The target was the MGS-like domain of the arginine-specific carbamoyl phosphate synthase large chain from Geobacillus stearothermophilus: PYLQKKANANEVYVIGNIDAELEAEMTAKQLTIVADVPFSDWVKRDTALAVIDLGKEEGEANKRMTALSRQLLVFTERETLKLFLQALDVDHLDVQPIHGWLEKKKQA

The starting binder was a 120-residue nanobody: QVQLVESGGALVQPGGSLRLSCAASGRSVSDLASRWYRQAPGKEREWVAYISPDGTIILYEDSVKGRFTISRDDARNTVYLQMNSLKPEDTAVYYCAASGNEGGYYSEYWGQGTQVTVSS

This is the structural model for those sequences.
Amino acid sequence: PYLQKKANANEVYVIGNIDAELEAEMTAKQLTIVADVPFSDWVKRDTALAVIDLGKEEGEANKRMTALSRQLLVFTERETLKLFLQALDVDHLDVQPIHGWLEKKKQA
Amino acid sequence: QVQLVESGGALVQPGGSLRLSCAASGRSVSDLASRWYRQAPGKEREWVAYISPDGTIILYEDSVKGRFTISRDDARNTVYLQMNSLKPEDTAVYYCAASGNEGGYYSEYWGQGTQVTVSS
């Protein structure tokens, strides 16, 4: 299964920080970056898509595991996040992230 | 501590022009990415325009491309949205948002919005 009822899922939760290039690319892909909201409130939203934790913050493993248990994407490596954003850059490929894989289940 | 105050919203006729301003305090706009969003009645908020902290990346939503221009005056710490060739469907509350890293964490700031109404 994929996130059928999450077709409007567009929120990415940032733990720590991200650089300006990633911020611009996420904006161009119409993703909404969420910060300064309690994670436990955010992770339940129908609009929740992914957690980004590029620093692999030591105290945040439970948030990453919670996101995975709710079938959200989790990105801890810049390169993997970049590939995901590039896949969203082509209209014919936006279906692939939903039905052809589950990026967070494949990543290390 | 960071505050954003939008201004310039007004009633204008179709085909008219309007410039919105977003005055920032607490941090320099040159350290922040800045965005304009809009929300029409009964619709979800949608992104309109973006300018990166160093000003080298400027992006627009497709329906406003060619008509709207985001710009910034670092000396006045203000972000602008120049809106030309306005249409009734541009009617919305327009919000300024800014974001950046502070103390190792990504932070986002929002203004309270300014109303733009395009009506004959």

The site comprised a target helix bearing Ala20, Glu23, Ala24, Thr27 and Ala28, with neighbouring strands and loops. The nanobody laid Trp47, Tyr50, Pro53, Ile57 and Leu59 against that helix, while its Arg35, Ser99 and Tyr106 made polar contacts with target Glu23. Numbering is sequential along each chain and follows no antibody scheme. All structures and binding effects here were computed, not measured.

The first design combined Arg35→His and Tyr50→Asn, a change predicted to hurt binding. Arg35 had formed a salt bridge with target Glu23, and Tyr50 had covered the helix. The shorter replacements probably could do neither job, though the model found no reliable placement for the nanobody. The starting design remained the incumbent.

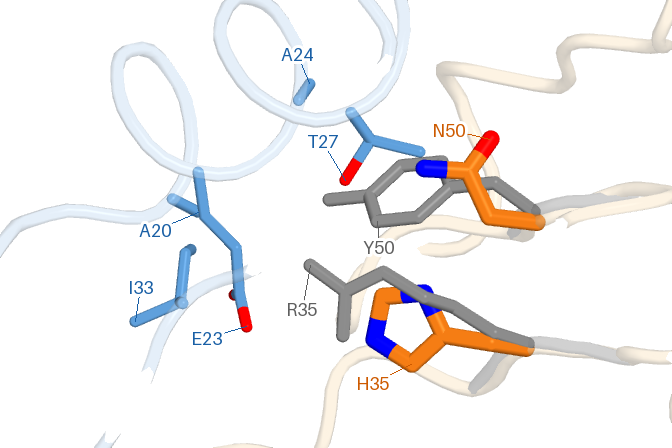
Tyr50→Asn and Arg35→His are overlaid on the earlier pose near target Glu23 and Thr27, with old side chains gray, new ones orange and target residues blue. Only one of the repeated predictions is pictured each time, with dashes for its possible hydrogen bonds; the discussion ignores those that don't recur across predictions.

Following Arg35→Tyr, Tyr105→Phe and Tyr106→Asp, predicted binding was essentially unaltered. The nanobody sat differently, however, with Tyr35 against target Asn62 and Met65. Tyr106 had nestled among target Val14, Ile18 and Ile33, whereas Asp106 only grazed target Lys56. The tie therefore said little about the original site, and the incumbent stayed.

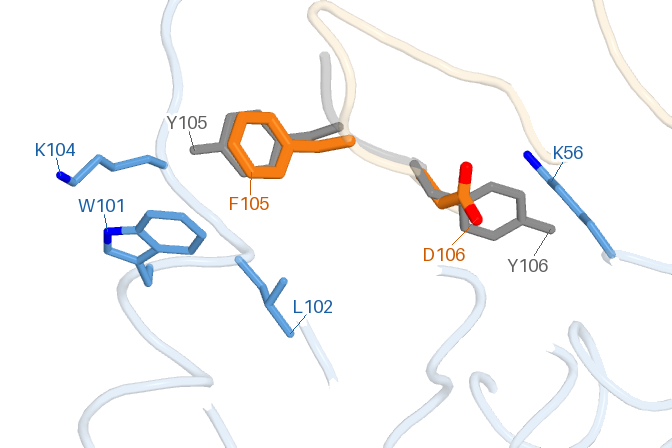
Tyr106→Asp and Tyr105→Phe appear near target Lys56 and Trp101, with the old binder overlaid on the new pose.

The sequence containing Ala33→Lys and Tyr105→Thr was predicted to bind more loosely and was dropped. Ala33 had brushed target Glu23, and Tyr105 target Gly16. Lysine might have paired with the glutamate, but perhaps lacked room. No dependable pose emerged to settle the question.

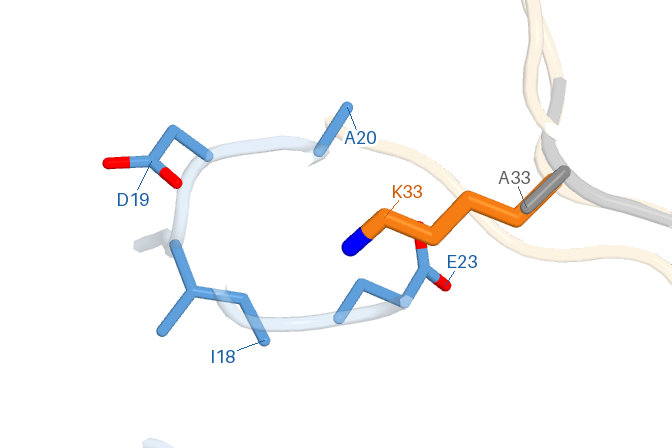
Ala33→Lys is overlaid on the earlier pose beside target Asp19 and Glu23.

After Gly104→Thr and Tyr105→Asn, computed affinity was about level with the incumbent's. Both positions still only skimmed the target loop around Gly16. Binder Asn101 and Gly103 gained hydrogen bonds to target Asn17 without evident benefit, and the swaps were not kept.

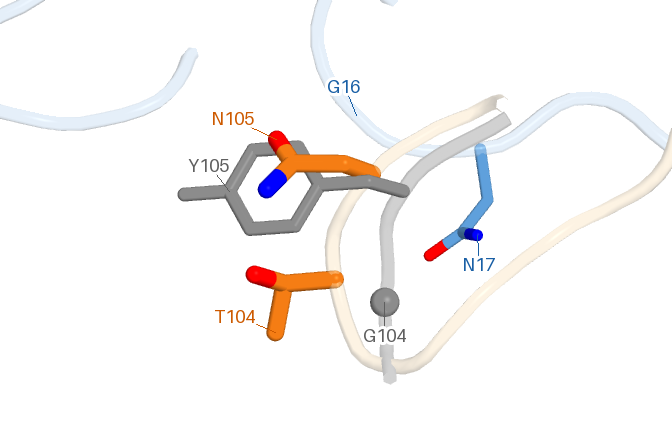
Gly104→Thr and Tyr105→Asn are shown beside target Gly16 and Asn17.

The Ser107→Arg and Glu108→Gln change helped predicted binding greatly. Both old residues had made only glancing contact with target Asp36. Arg107 now formed a salt bridge with it, while Gln108 hydrogen-bonded to the backbone of target Ile33 and Ala35 and, through its own backbone, to Asp36. Adding a positive charge and removing a negative one plausibly suited this acidic spot, though neither swap was tested alone. This design became the incumbent.

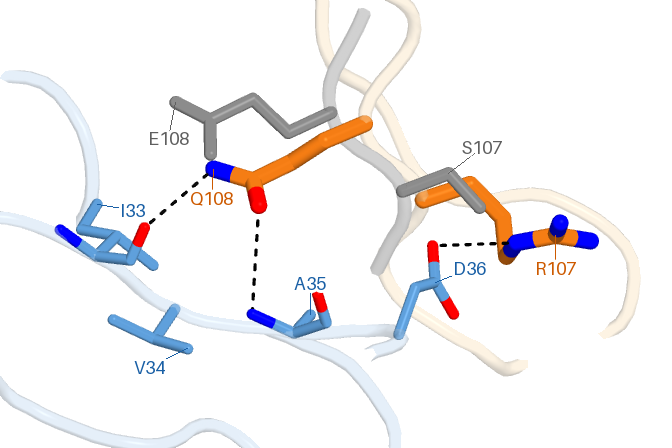
Ser107→Arg and Glu108→Gln are shown along target Ile33 to Asp36.

Following Ser99→His and Tyr105→Ser, modelled binding was reduced, and the incumbent stood. His99 lost the serine's hydrogen bond to target Glu23. Ser105 gave up the ring's contact with target Gly16 and made a backbone hydrogen bond to target Asn17, but binder Gly104 lost its own, so there was probably little compensation.

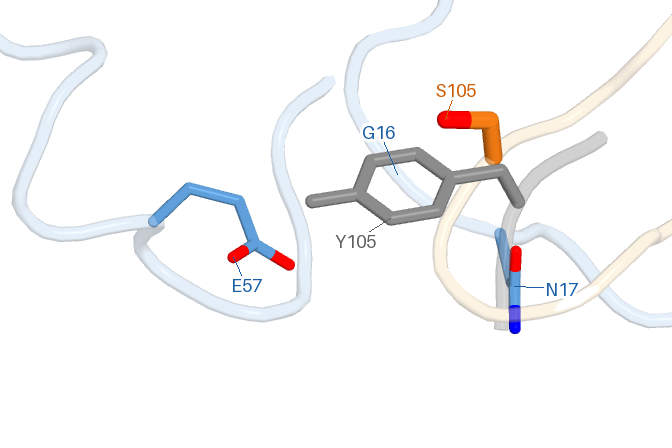
Tyr105→Ser is shown near target Gly16, Asn17 and Glu57.

The sequence containing Arg107→Thr and Gln108→Phe was expected to bind far more loosely and was discarded. It could not be placed with confidence. Threonine could not replace the salt bridge to target Asp36, and a phenyl ring offered no hydrogen bonds to the target backbone, which likely explained the loss.

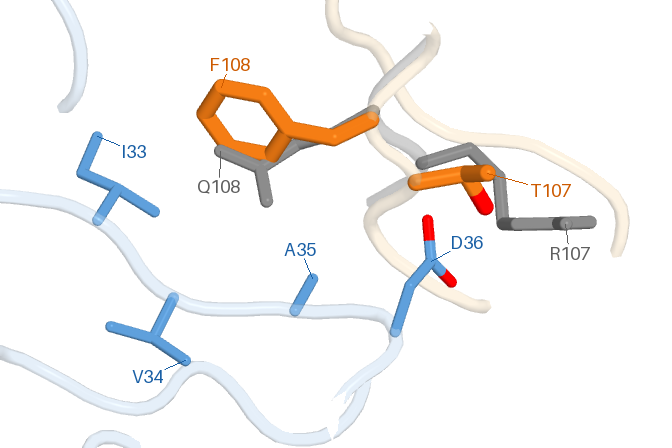
Arg107→Thr and Gln108→Phe are shown with target Ile33 to Asp36.

After Leu32→Tyr and Pro53→Ser, predicted affinity roughly matched that of the incumbent, which was retained. Binder position 32 had no lasting target contact either way. Ser53 lost the proline's contact with target Ala20, perhaps offset by a new hydrogen bond from binder Tyr50 to target Glu23.

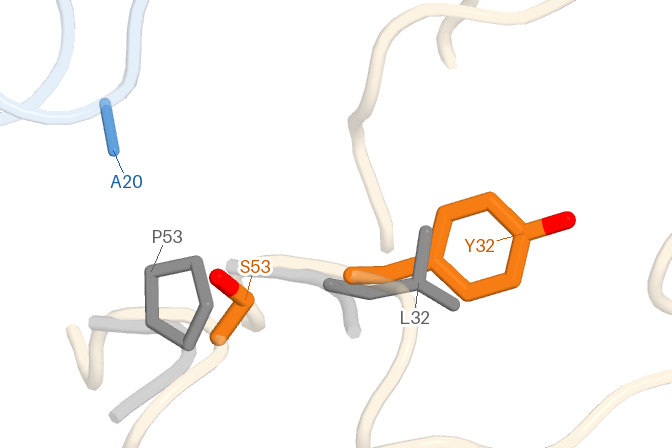
Leu32→Tyr and Pro53→Ser are shown with target Ala20.

The Ala33→Lys and Tyr105→Thr change, now made alongside Arg107 and Gln108, hurt predicted binding severely and was rejected. Again no trustworthy pose appeared. Crowding near target Glu23 remained a possible cause, as did removing a ring that by now rested on target Gly16.

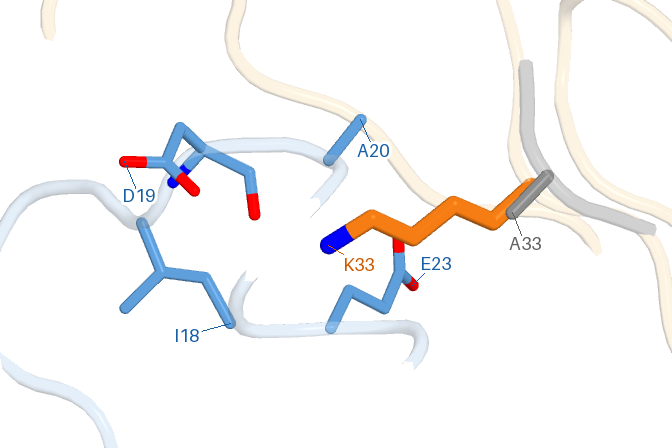
Ala33→Lys is overlaid on the incumbent's pose near target Ile18, Ala20 and Glu23.

Following Tyr50→Pro and Gln108→Leu, computed binding was sharply reduced, leaving the incumbent in place. The pose was uncertain, but proline removed the ring covering target Glu23, Ala24 and Thr27 and may have distorted its own strand. Leucine lacked the amide with which glutamine could bond to the target backbone.

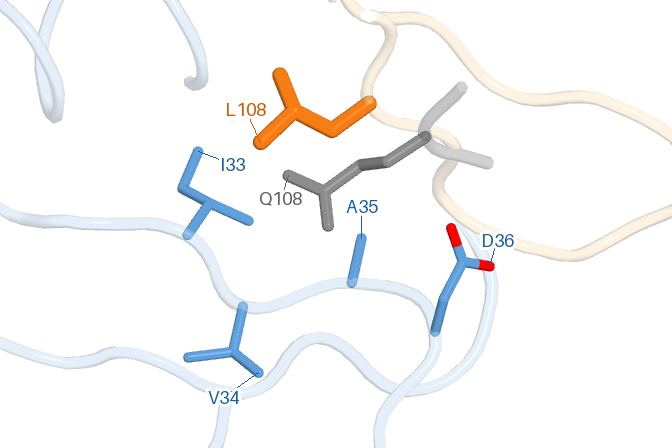
Gln108→Leu is shown beside target Ile33 to Asp36.

The sequence containing Arg35→Leu, Ser99→Arg and Gly104→Asn bound far more loosely in the model and was set aside. Leu35 lost the salt bridge to target Glu23, and Asn104 the backbone hydrogen bond to target Asn17. Arg99 lay against Glu23 and hydrogen-bonded to target Thr27 but formed no salt bridge, so an arginine there apparently could not stand in for Arg35.

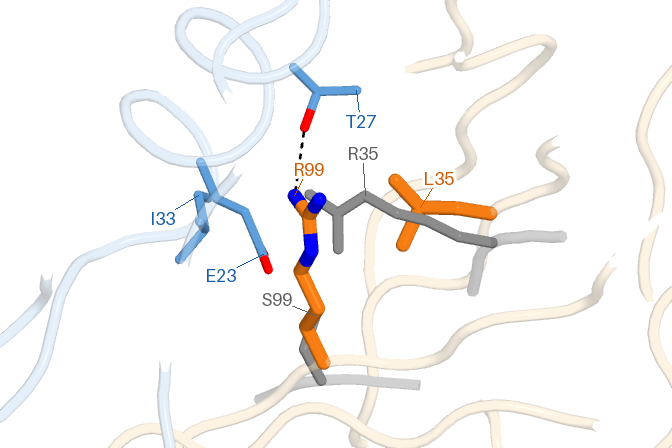
Arg35→Leu and Ser99→Arg are shown with target Glu23, Thr27 and Ile33.

After Ala33→Ser and Tyr105→Trp, the binder showed a predicted gain in affinity. Ser33 hydrogen-bonded to target Glu23, which alanine could not do, and binder Tyr50 joined in as Ser99 let go. Where tyrosine had covered target Gly16, the broader indole also reached target Ile15 and Glu60. Either swap could have contributed, and both were carried forward.

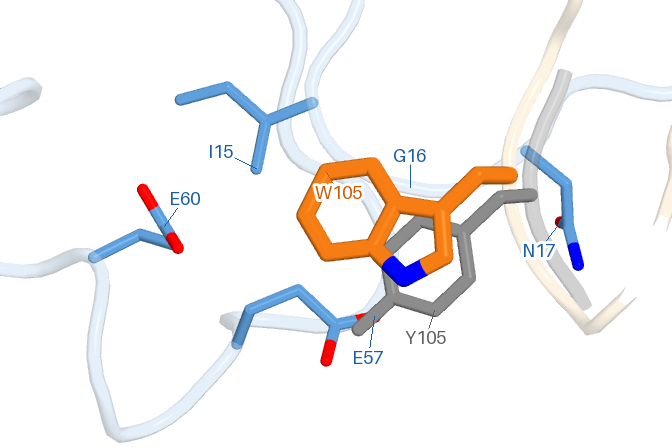
Tyr105→Trp is shown against target Ile15, Gly16 and Glu60.

Together, Ser33→His, Pro53→Ile and Gln108→Val hurt modelled binding badly and were not kept. His33 still hydrogen-bonded to target Glu23, but binder Tyr50 lost its hold on that residue, possibly through crowding. Ile53 made no stable contact with target Ala20, and Val108 forfeited the hydrogen bonds to the backbone of target Ile33 and Ala35.

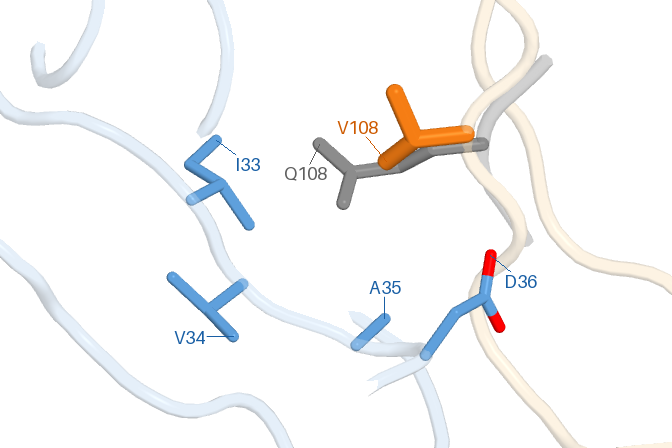
Gln108→Val is shown next to target Ile33 to Asp36.

Following Val29→Ile, Thr56→Gly and Ser99→Gly, predicted binding was enhanced, making this the incumbent. Direct contacts did not explain it: binder positions 29 and 56 stayed off the target, and 99 still only grazed target Glu23. The nanobody may have settled slightly differently, since Trp47 reached target Ala28 and Tyr50 bonded to the backbone of target Ala20, while other contacts lapsed.

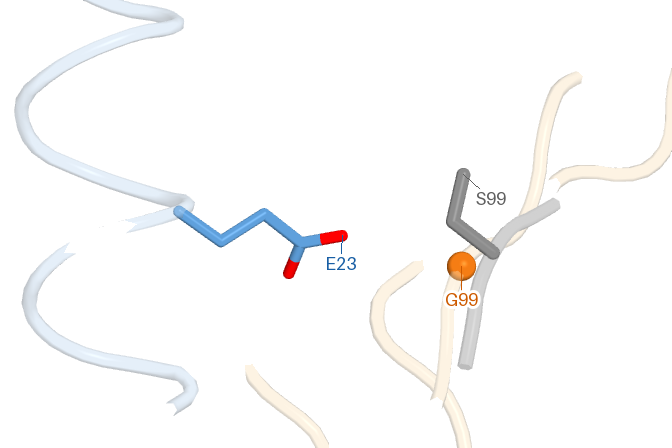
Ser99→Gly is shown beside target Glu23.

The sequence containing Pro53→Leu and Tyr106→Phe was predicted to bind more loosely and was dropped. Phe106 kept the backbone hydrogen bond to target Gly16 and much of the packing, but without the hydroxyl it lost the bond to target Glu23 and the contact with target Val14. Leu53 scarcely met target Ala20, and binder Tyr50 lost its hydrogen bonds, so the hydroxyl may have been only part of the cause.

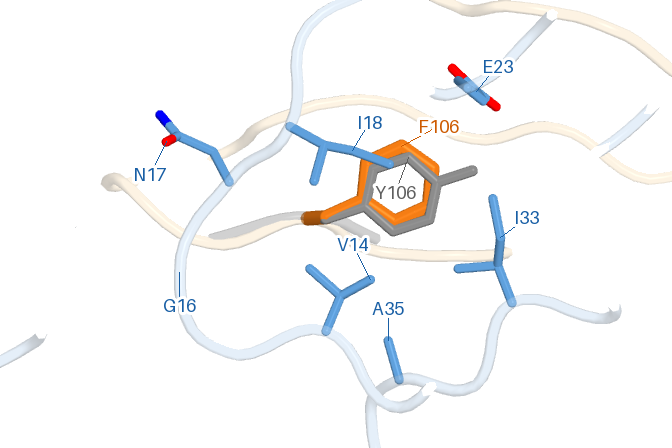
Tyr106→Phe is shown among target Val14, Ile18, Glu23 and Ile33.

After Gly99→Asn and Arg107→Tyr, computed affinity fell far below that of the incumbent, which stayed. Asn99, like glycine, hardly engaged target Glu23, while Tyr107 made no stable contact at all. Losing the salt bridge to target Asp36 seemed the likeliest cause, although binder Trp47 and Tyr50 also lost contacts.

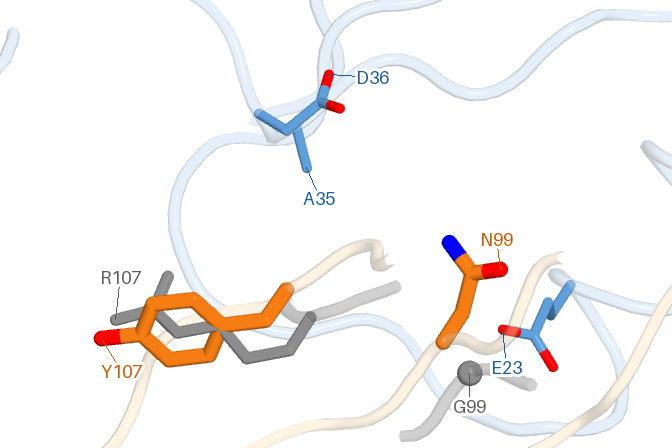
Gly99→Asn and Arg107→Tyr are shown with target Glu23, Ala35 and Asp36.

The combination of Ser33→Ala, Gly99→Arg and Tyr106→Phe hurt predicted binding greatly and was rejected. No convincing pose was found. The swaps removed hydroxyls that had bonded to target Glu23 and added bulk beside it, probably disrupting the network around that carboxylate.

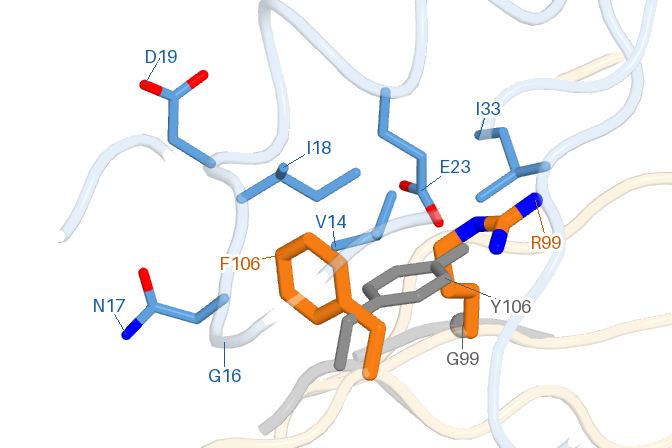
Gly99→Arg and Tyr106→Phe are overlaid on the incumbent's pose near target Ile18, Glu23 and Ile33.

The best design overall carried Val29→Ile, Ala33→Ser, Thr56→Gly, Ser99→Gly, Tyr105→Trp, Ser107→Arg and Glu108→Gln. It was predicted to bind far better than the start, with moderate confidence in its interface.

Its sequence was: QVQLVESGGALVQPGGSLRLSCAASGRSISDLSSRWYRQAPGKEREWVAYISPDGGIILYEDSVKGRFTISRDDARNTVYLQMNSLKPEDTAVYYCAAGGNEGGWYRQYWGQGTQVTVSS

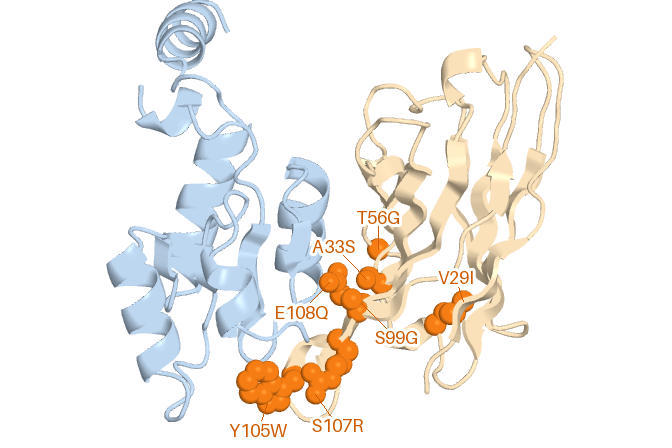
The final complex is shown with the target pale blue, the binder pale orange and side chains that differ from the start as orange spheres.

The predictions favored a binder that satisfied two acidic target residues. Glu23 was best served by binder Arg35 together with the hydroxyls of Ser33, Tyr50 and Tyr106. Asp36 suited an arginine at binder position 107, with glutamine at 108 bonding to the nearby target backbone. Aromatic side chains supplied much of the packing: Trp47 and Tyr50 on the target helix, Trp105 over target Ile15 and Gly16, and Tyr106 among target Val14, Ile18 and Ile33.

Because the swaps came in groups, the warnings were inferences. For this pose, the predictions favored keeping binder positions 33 and 99 small, and avoiding hydrophobic replacements at 108, removal of the Tyr50 ring or Tyr106 hydroxyl, and loss of either salt-bridging arginine.